The target is a DUF86 domain-containing protein. Its binding site is a mostly helical surface, with an acidic stretch around a short loop on one side and a mix of lysines and nonpolar side chains on the other.

Target sequence: MSKRDYRDSLLDIWREIKHIEQFSASVDYEELIEDEKTLYAIVRCFEVIGEAAKNIPEEIKEKYCQIPWKDMAGMRDKLIHEYFGVDHEILWETIKQQIPRLKMAYLKLLEDYKLKEFSI

Starting minibinder, 68 residues: MEEAFRILSEIEATAERFVDRLTRLKREARQKGDESSYRRLKAAYTAMRQLQFALSDTRALLMILASR

Computed backbone of the complex, before any changes:
Amino acid sequence: MSKRDYRDSLLDIWREIKHIEQFSASVDYEELIEDEKTLYAIVRCFEVIGEAAKNIPEEIKEKYCQIPWKDMAGMRDKLIHEYFGVDHEILWETIKQQIPRLKMAYLKLLEDYKLKEFSI
Amino acid sequence: MEEAFRILSEIEATAERFVDRLTRLKREARQKGDESSYRRLKAAYTAMRQLQFALSDTRALLMILASR
């Protein structure tokens, strides 16, 4: 049961990475801060990533230490400052700069665990 | 493989510059109230963002291949 649960968490992280890309495709920074629906959807993706990262066994985190597990787990706290809001600049920088890096590092893990196949 | 990654990097850089250009044009059209231009530029922007995702997928596939 627990091994199957962490494997689901590995796939959840990947799925939410792709959702972040999909949801952010139609907006630039200024449009994102005006589009509350899209903003909340992306923040939710990061929340799911953070919670899923907490379910990953430490053994796996040590083997794939190039993946920023600690930053992923703490992303909600970095993105959501108190009651009043999302840090839009950190959110956008994360989408633009960190998500591509995470995707590349993460796909090697998925291949090694045979959880994801690329299609033509 | 080094050649493929070099070419891919050039495409990624060019796409990024074009996305930046479309962002500026789109913003200018909206500021002028030119809704027709804004909508067409937004569609072009979105298509280029989707291209950037495809380039990122391509890079990931090449990295996996290179790791074997």
């Amino acid at each position: 049961m627990s091994k199957r649960d962490y494997r689901d968490s590995l796939l959840d992280i990947w799925r939410e990475i792709k959702h972040i890309e999909q949801f952010s495709a139609s907006v630039d920074y200024e449009e994102l801060i005006e589009d509350e629906k899209t903003l909340y959807a992306i923040v939710r993706c990061f929340e799911v990533i953070g919670e899923a990262a907490k379910n990953i066994p430490e053994e796996i985190k040590e083997k794939y230490c190039q993946i920023p597990w600690k930053d992923m787990a703490g992303m909600r706290d970095k993105l959501i400052h108190e009651y009043f809001g999302v840090d839009h600049e950190i959110l956008w920088e994360t989408i633009k700069q960190q998500i591509p890096r995470l995707k590349m590092a993460y796909l090697k893990l998925l291949e090694d665990y045979k959880l994801k196949e690329f299609s033509i | 493989m080094e050649e493929a990654f070099r070419i891919l990097s050039e495409i990624e850089a060019t796409a990024e510059r074009f996305v930046d250009r479309l962002t500026r044009l789109k913003r200018e059209a909206r500021q002028k109230g030119d809704e027709s231009s804004y909508r067409r530029l937004k569609a072009a922007y979105t298509a280029m963002r989707q291209l950037q995702f495809a380039l990122s997928d391509t890079r990931a596939l090449l990295m996996i291949l290179a790791s074997r």

Nothing here was measured: all structures and effects on binding are computed predictions. Each variant is compared with the working design, the best one up to that point.

The binder's Q52 has no steady target contact, while S56, also on its second helix, hydrogen-bonds to the target's K103. Does Q52E+S56E weaken or strengthen predicted binding?

It strengthens it, and this variant becomes the working design. E56 forms a salt bridge with K103 and rests against the target's P100, K103 and M104, despite lying near the negative E21. E52 just grazes the target's K96. The added packing and charge pairing may explain the gain, though neither replacement can be credited alone.

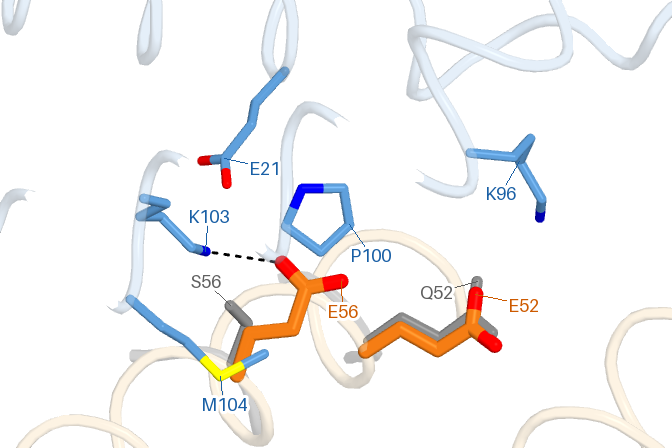
Q52E+S56E, with old side chains in gray, new ones in orange, and the target's E21, K96, P100, K103 and M104 in blue. Here and below, any dashes link polar atoms that lie close in one sampled model; only those that persist from model to model count as bonds in the text.

On the binder's first helix, R30 forms a salt bridge with the target's E34. On its second, R49 lies against the target's A25, near the positive K96. For predicted binding, is R30G+R49K an upgrade or a downgrade?

A downgrade. K49 still meets A25, but G30 has no stable partner, and the binder's Y45 and T46 lose their packing against the target's S26. The missing salt bridge is a plausible cause, although the lysine may contribute.

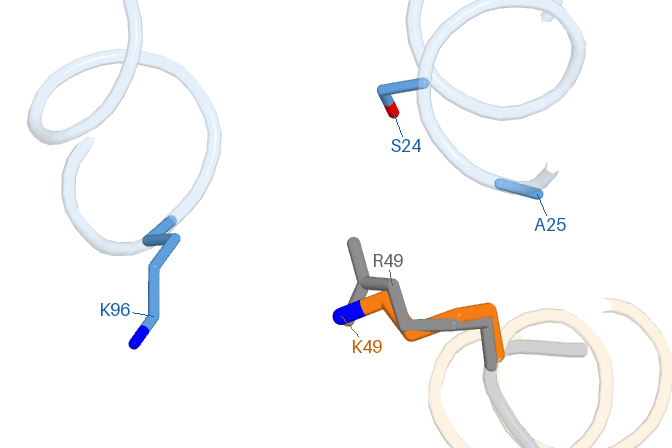
R49K beside the target's S24, A25 and K96.

R49D reverses the charge of that same binder arginine beside the target's A25 and K96. Is the binder predicted to attach better than before?

No, it attaches far less well in the model, which cannot settle on a reliable bound arrangement. An acid might seem a good match for K96, but aspartate is short, and the site also holds many acidic residues. Lost reach and repulsion are possible reasons, with no dependable contacts to confirm them.

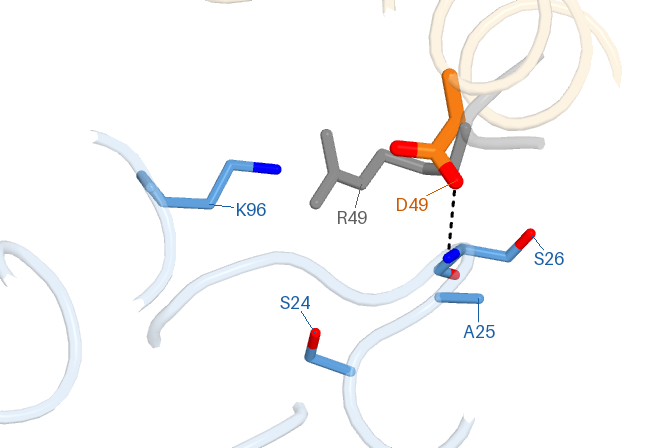
R49D with the target's S24, A25, S26 and K96.

The binder's E56 pairs with the target's K103, touches P100 and M104, and sits close to E21. With E56T, would the binder be expected to hold on more firmly?

Yes, more firmly, and E56T joins the working design. Threonine gives up the salt bridge but stays against P100, K103 and M104, while the binder's I64 gains contact with the target's E111. A compact, neutral side chain probably preserves the useful packing without repelling E21.

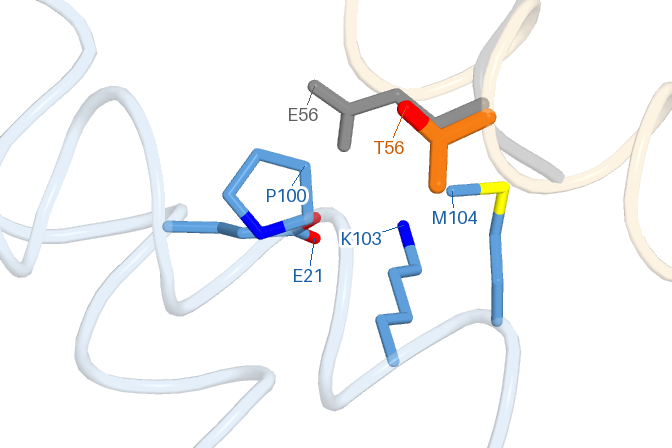
E56T among the target's E21, P100, K103 and M104.

The binder's S37 makes no lasting target contact, whereas F53 lies against the target's E21 and A25 and hydrogen-bonds through its backbone to K103. Is modelled binding weaker or stronger after S37D+F53N?

Neither; it is steady, so the working design stands. D37 remains off the interface, and N53 keeps only the E21 contact. The binder's R49 gains hydrogen bonds to the target's backbone at S24 and V27, which may offset the loss of the ring.

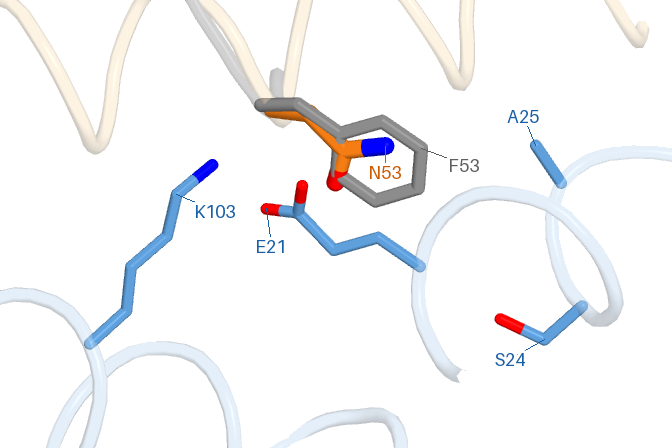
F53N near the target's E21, S24, A25 and K103.

Y38, early in the binder's second helix, hydrogen-bonds to the target's E31. Is the Y38W variant a step up or down for predicted binding?

Neither; it is a sideways move, and Y38 stays. Tryptophan only brushes E31, without the hydrogen bond. This suggests that the bond adds little, as often happens where water can satisfy both partners.

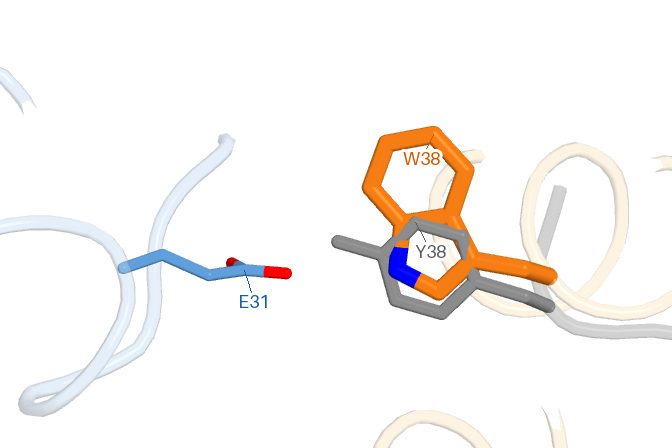
Y38W next to the target's E31.

The binder's E52 has only a glancing contact with the target's K96. After E52Y, does the model have the binder attaching better?

No, less well. Y52 finds no steady partner, and the binder's T56 loses its packing against the target's P100. New hydrogen bonds from R49 to the target's S24 and from T56 to K103 apparently do not compensate. Glutamate may offer a useful attraction to K96 even without close contact.

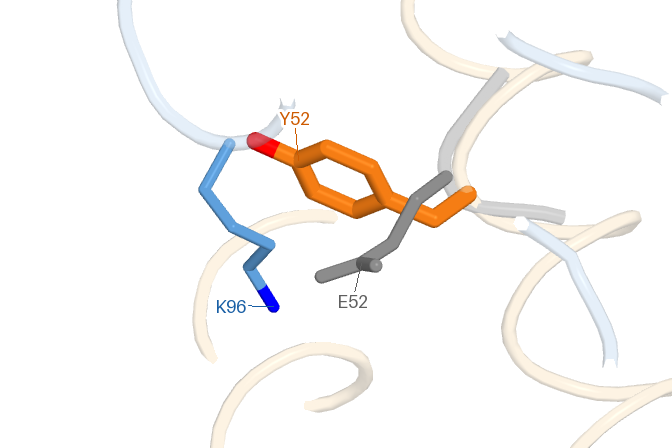
E52Y and the target's K96.

T14, on the binder's first helix, has no regular contact with the target, while F53 meets the target's E21, A25 and K103. Would T14G+F53N give a firmer predicted hold?

No, the hold is about as firm as before, and neither replacement is kept. G14 gains no partner, N53 touches E21, and the binder's R49 again bonds to the target's backbone at S24 and V27. The repeated result suggests that position 53 can manage without an aromatic ring.

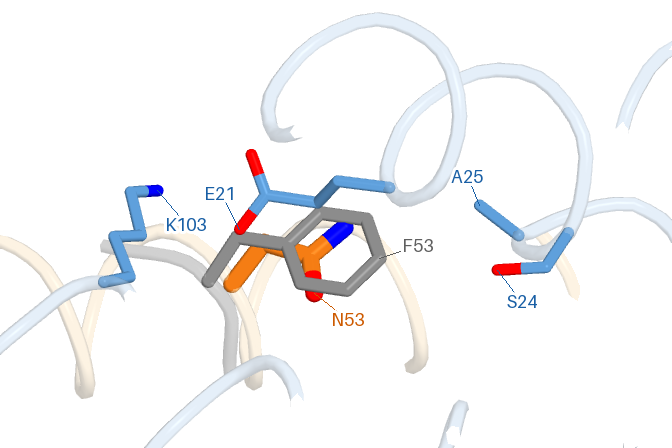
F53N alongside the target's E21, S24, A25 and K103.

The binder's K42 hydrogen-bonds to the backbone of the target's S26 and forms a salt bridge with E31. Does K42R loosen or tighten computed binding?

Neither; it holds level, and the working design retains lysine. Arginine keeps the backbone bond but loses the salt bridge. A long, positive hydrogen-bond donor seems sufficient here, even without direct pairing to E31.

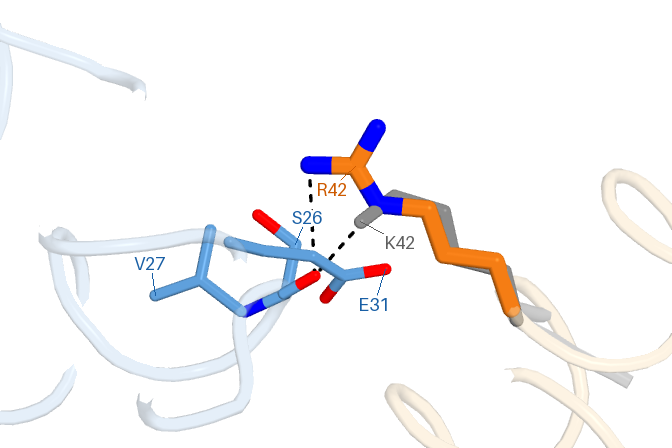
K42R beside the target's S26, V27 and E31.

T23, on the binder's first helix, sits against D28 in the target's loop. Does T23H count as an upgrade or a downgrade in predicted binding?

A large downgrade. Histidine still touches D28 and even adds a hydrogen bond to it. Elsewhere, however, the binder's Y45, T56 and I64 lose contact with the target's S26, P100 and K108, respectively. The bulkier ring may shift the whole binder, at a cost that a local bond cannot repay.

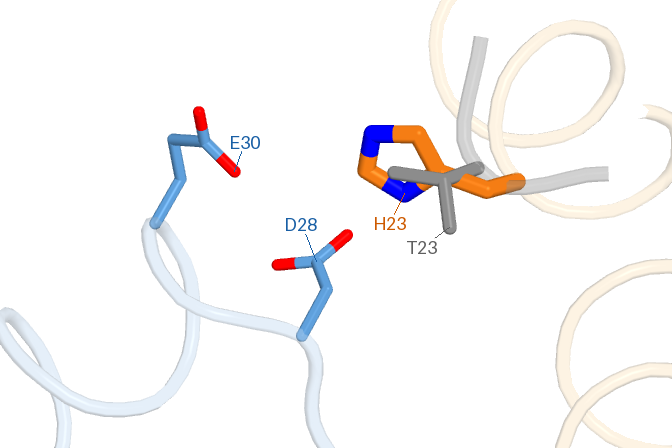
T23H with the target's D28 and E30.

The binder's R30 pairs with the target's E34, and F53 covers the target's E21 and A25 while its backbone bonds to K103. Is attachment expected to improve after R30Y+F53I?

No, it is expected to worsen. Y30 has no steady contact, I53 touches only E21, and the binder's Y45 and T46 lose packing around the target's loop. Since asparagine is tolerated at 53 with similar contacts, suspicion falls on the lost E34 salt bridge, but this variant does not separate the replacements.

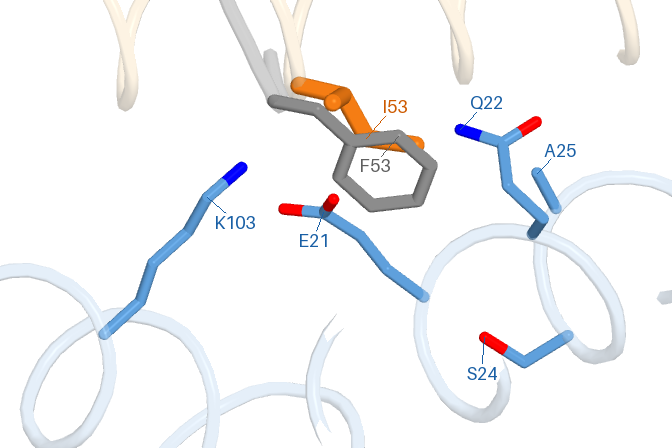
F53I near the target's E21, Q22, S24, A25 and K103.

The binder's R27 forms a salt bridge with the target's D28 and leans on E30, while K42 engages the target's S26 and E31. With R27D+K42R, would the modelled grip be firmer?

No, it is far less firm, and the binder has no trustworthy placement from which to read contacts. Because K42R alone changes little, R27D is the likely cause. It puts a negative charge where arginine faces D28 and E30, presumably turning attraction into repulsion.

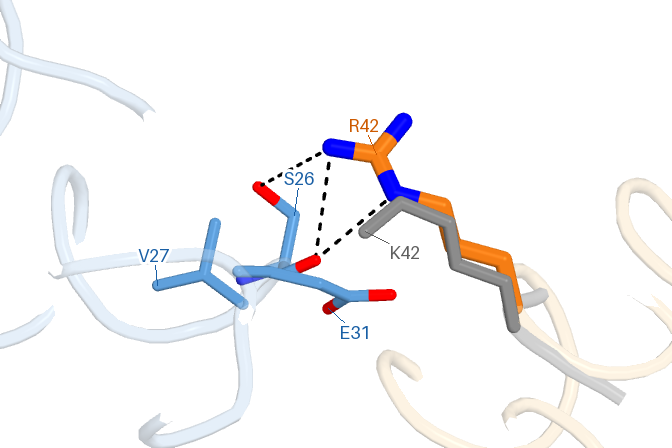
K42R shown with the target's S26, V27 and E31.

D57, on the binder's second helix, makes a salt bridge with the target's K103. Is D57G predicted to weaken or strengthen binding?

Neither; it stays about the same, and D57 remains. Glycine merely skims the target's K103 and I120, while the binder's R49 gains a hydrogen bond to the target's S24. The salt bridge may be worth little overall, or the new bond may make up for it.

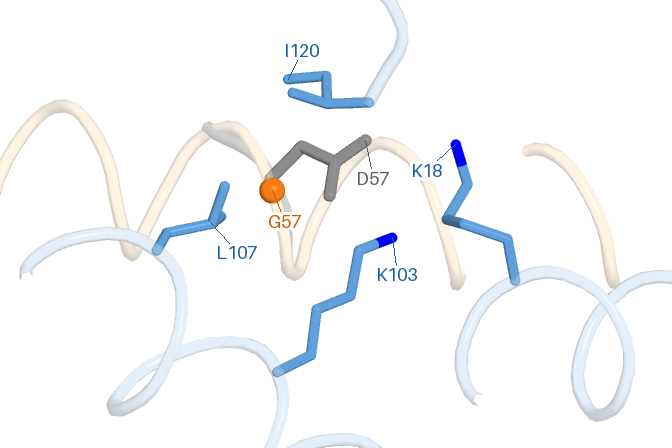
D57G among the target's K18, K103, L107 and I120.

A turn farther along, the binder's A60 nestles against the target's M104 and L107. For computed binding, is A60G an upgrade or a downgrade?

An upgrade, and A60G is carried into the working design. Glycine touches M104 and L107 only lightly, and nothing new forms, so the contacts do not explain the gain. Removing the methyl group might let the helices settle together more comfortably, although glycine usually makes a helix less stable.

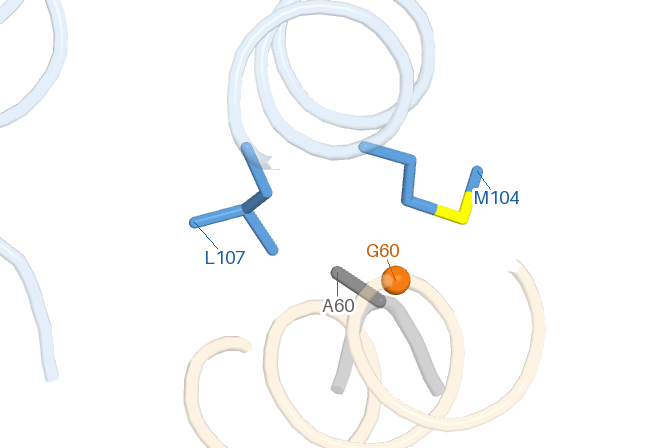
A60G facing the target's M104 and L107.

Near the end of that helix, the binder's I64 rests on the target's L107 and K108. Does I64L make the binder attach better in the prediction?

No, about as before, so isoleucine stays. Leucine keeps the K108 contact but loses L107, and the binder's T56 no longer presses against the target's K103. This position seems to accept either shape of branched nonpolar side chain.

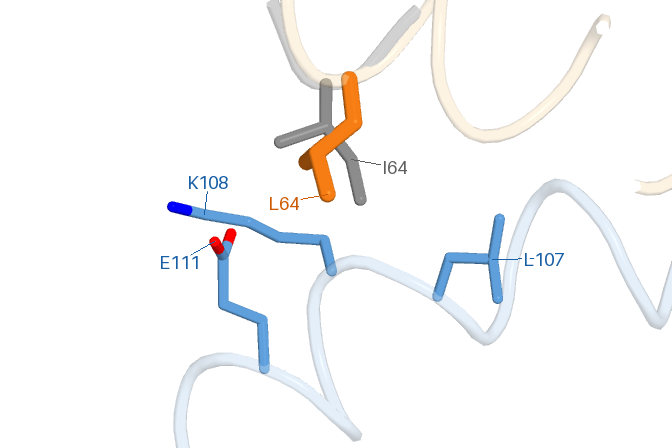
I64L beside the target's L107, K108 and E111.

The binder's R49 and F53 both touch the target's A25, with R49 near K96 and F53 also against E21. Would a binder carrying R49K+F53S be expected to hold the target more firmly?

No, much less firmly. K49 retains A25, and S53 hydrogen-bonds to the target's E21 and K103. Yet the binder's T46 loses its packing on the target's A25 and S26, and Y45 also leaves S26. Shrinking both neighbours may unseat this part of the helix, though each one's share is unclear.

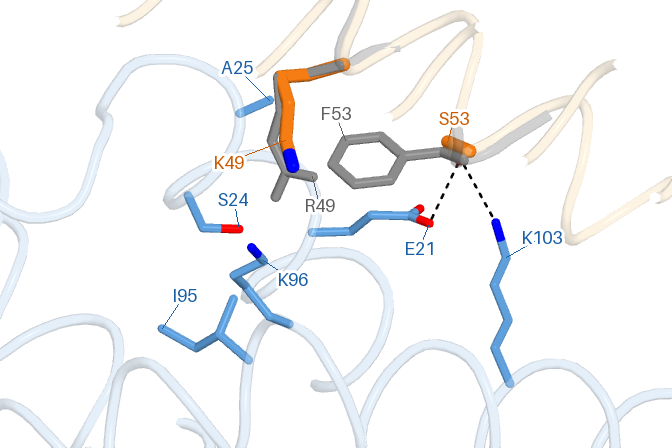
R49K+F53S with the target's E21, S24, A25, I95, K96 and K103.

The binder's Y45 lies along the target's loop residues S26, V27 and D28, hydrogen-bonding to the V27 backbone. Does Y45L weaken or strengthen modelled binding?

It weakens it greatly. Leucine makes only faint contact with the target's A25, and the binder's T23, R27 and T46 lose packing against the target's D28, E30 and A25, respectively. Tyrosine's flat ring and hydroxyl probably anchor both helices at the loop, and leucine offers neither feature.

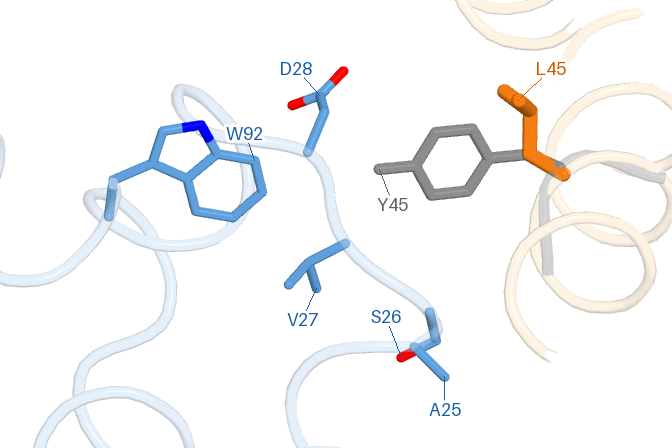
Y45L near the target's A25, S26, V27, D28 and W92.

The best design overall is Q52E+S56T+A60G relative to the start. It is predicted to bind far better than the starting design, and its interface is modelled with confidence.

Final sequence: MEEAFRILSEIEATAERFVDRLTRLKREARQKGDESSYRRLKAAYTAMRQLEFALTDTRGLLMILASR

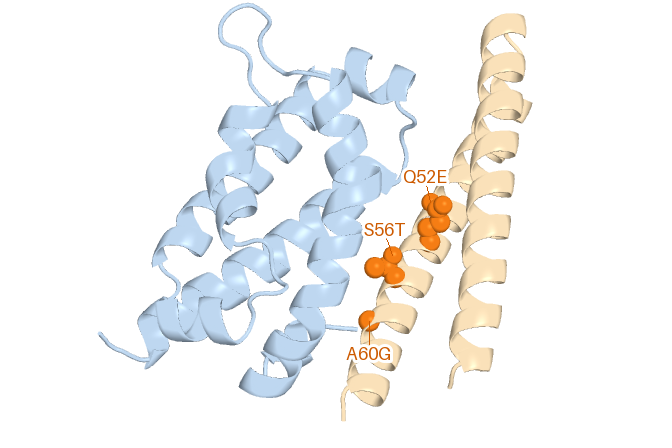
The final complex, with the target in pale blue, the binder in pale orange, and side chains that differ from the start as orange spheres.

Against this target, the predictions favor a binder that fits closely around the loop from S26 to D28 and offers positive charge to the nearby acids. That means tyrosine at binder position 45, a compact residue such as threonine at 23, and arginine at 27 and probably at 30 and 49. The binder's K26 and T46 also contact this region, and either lysine or arginine serves at 42.

Toward the target's helix from P100 to K108, the predictions favor neutral threonine at binder position 56, glycine at 60, and isoleucine or leucine at 64. Glutamate does better than tyrosine at 52, near the target's K96. Tryptophan at 38, asparagine at 53 and glycine at 57 appear to be tolerated.

The predictions argue against aspartate at 49 and very likely at 27, histidine at 23, leucine at 45, and shrinking 49 and 53 together. An added hydrogen bond appears to be a poor trade when it comes with a broad loss of packing.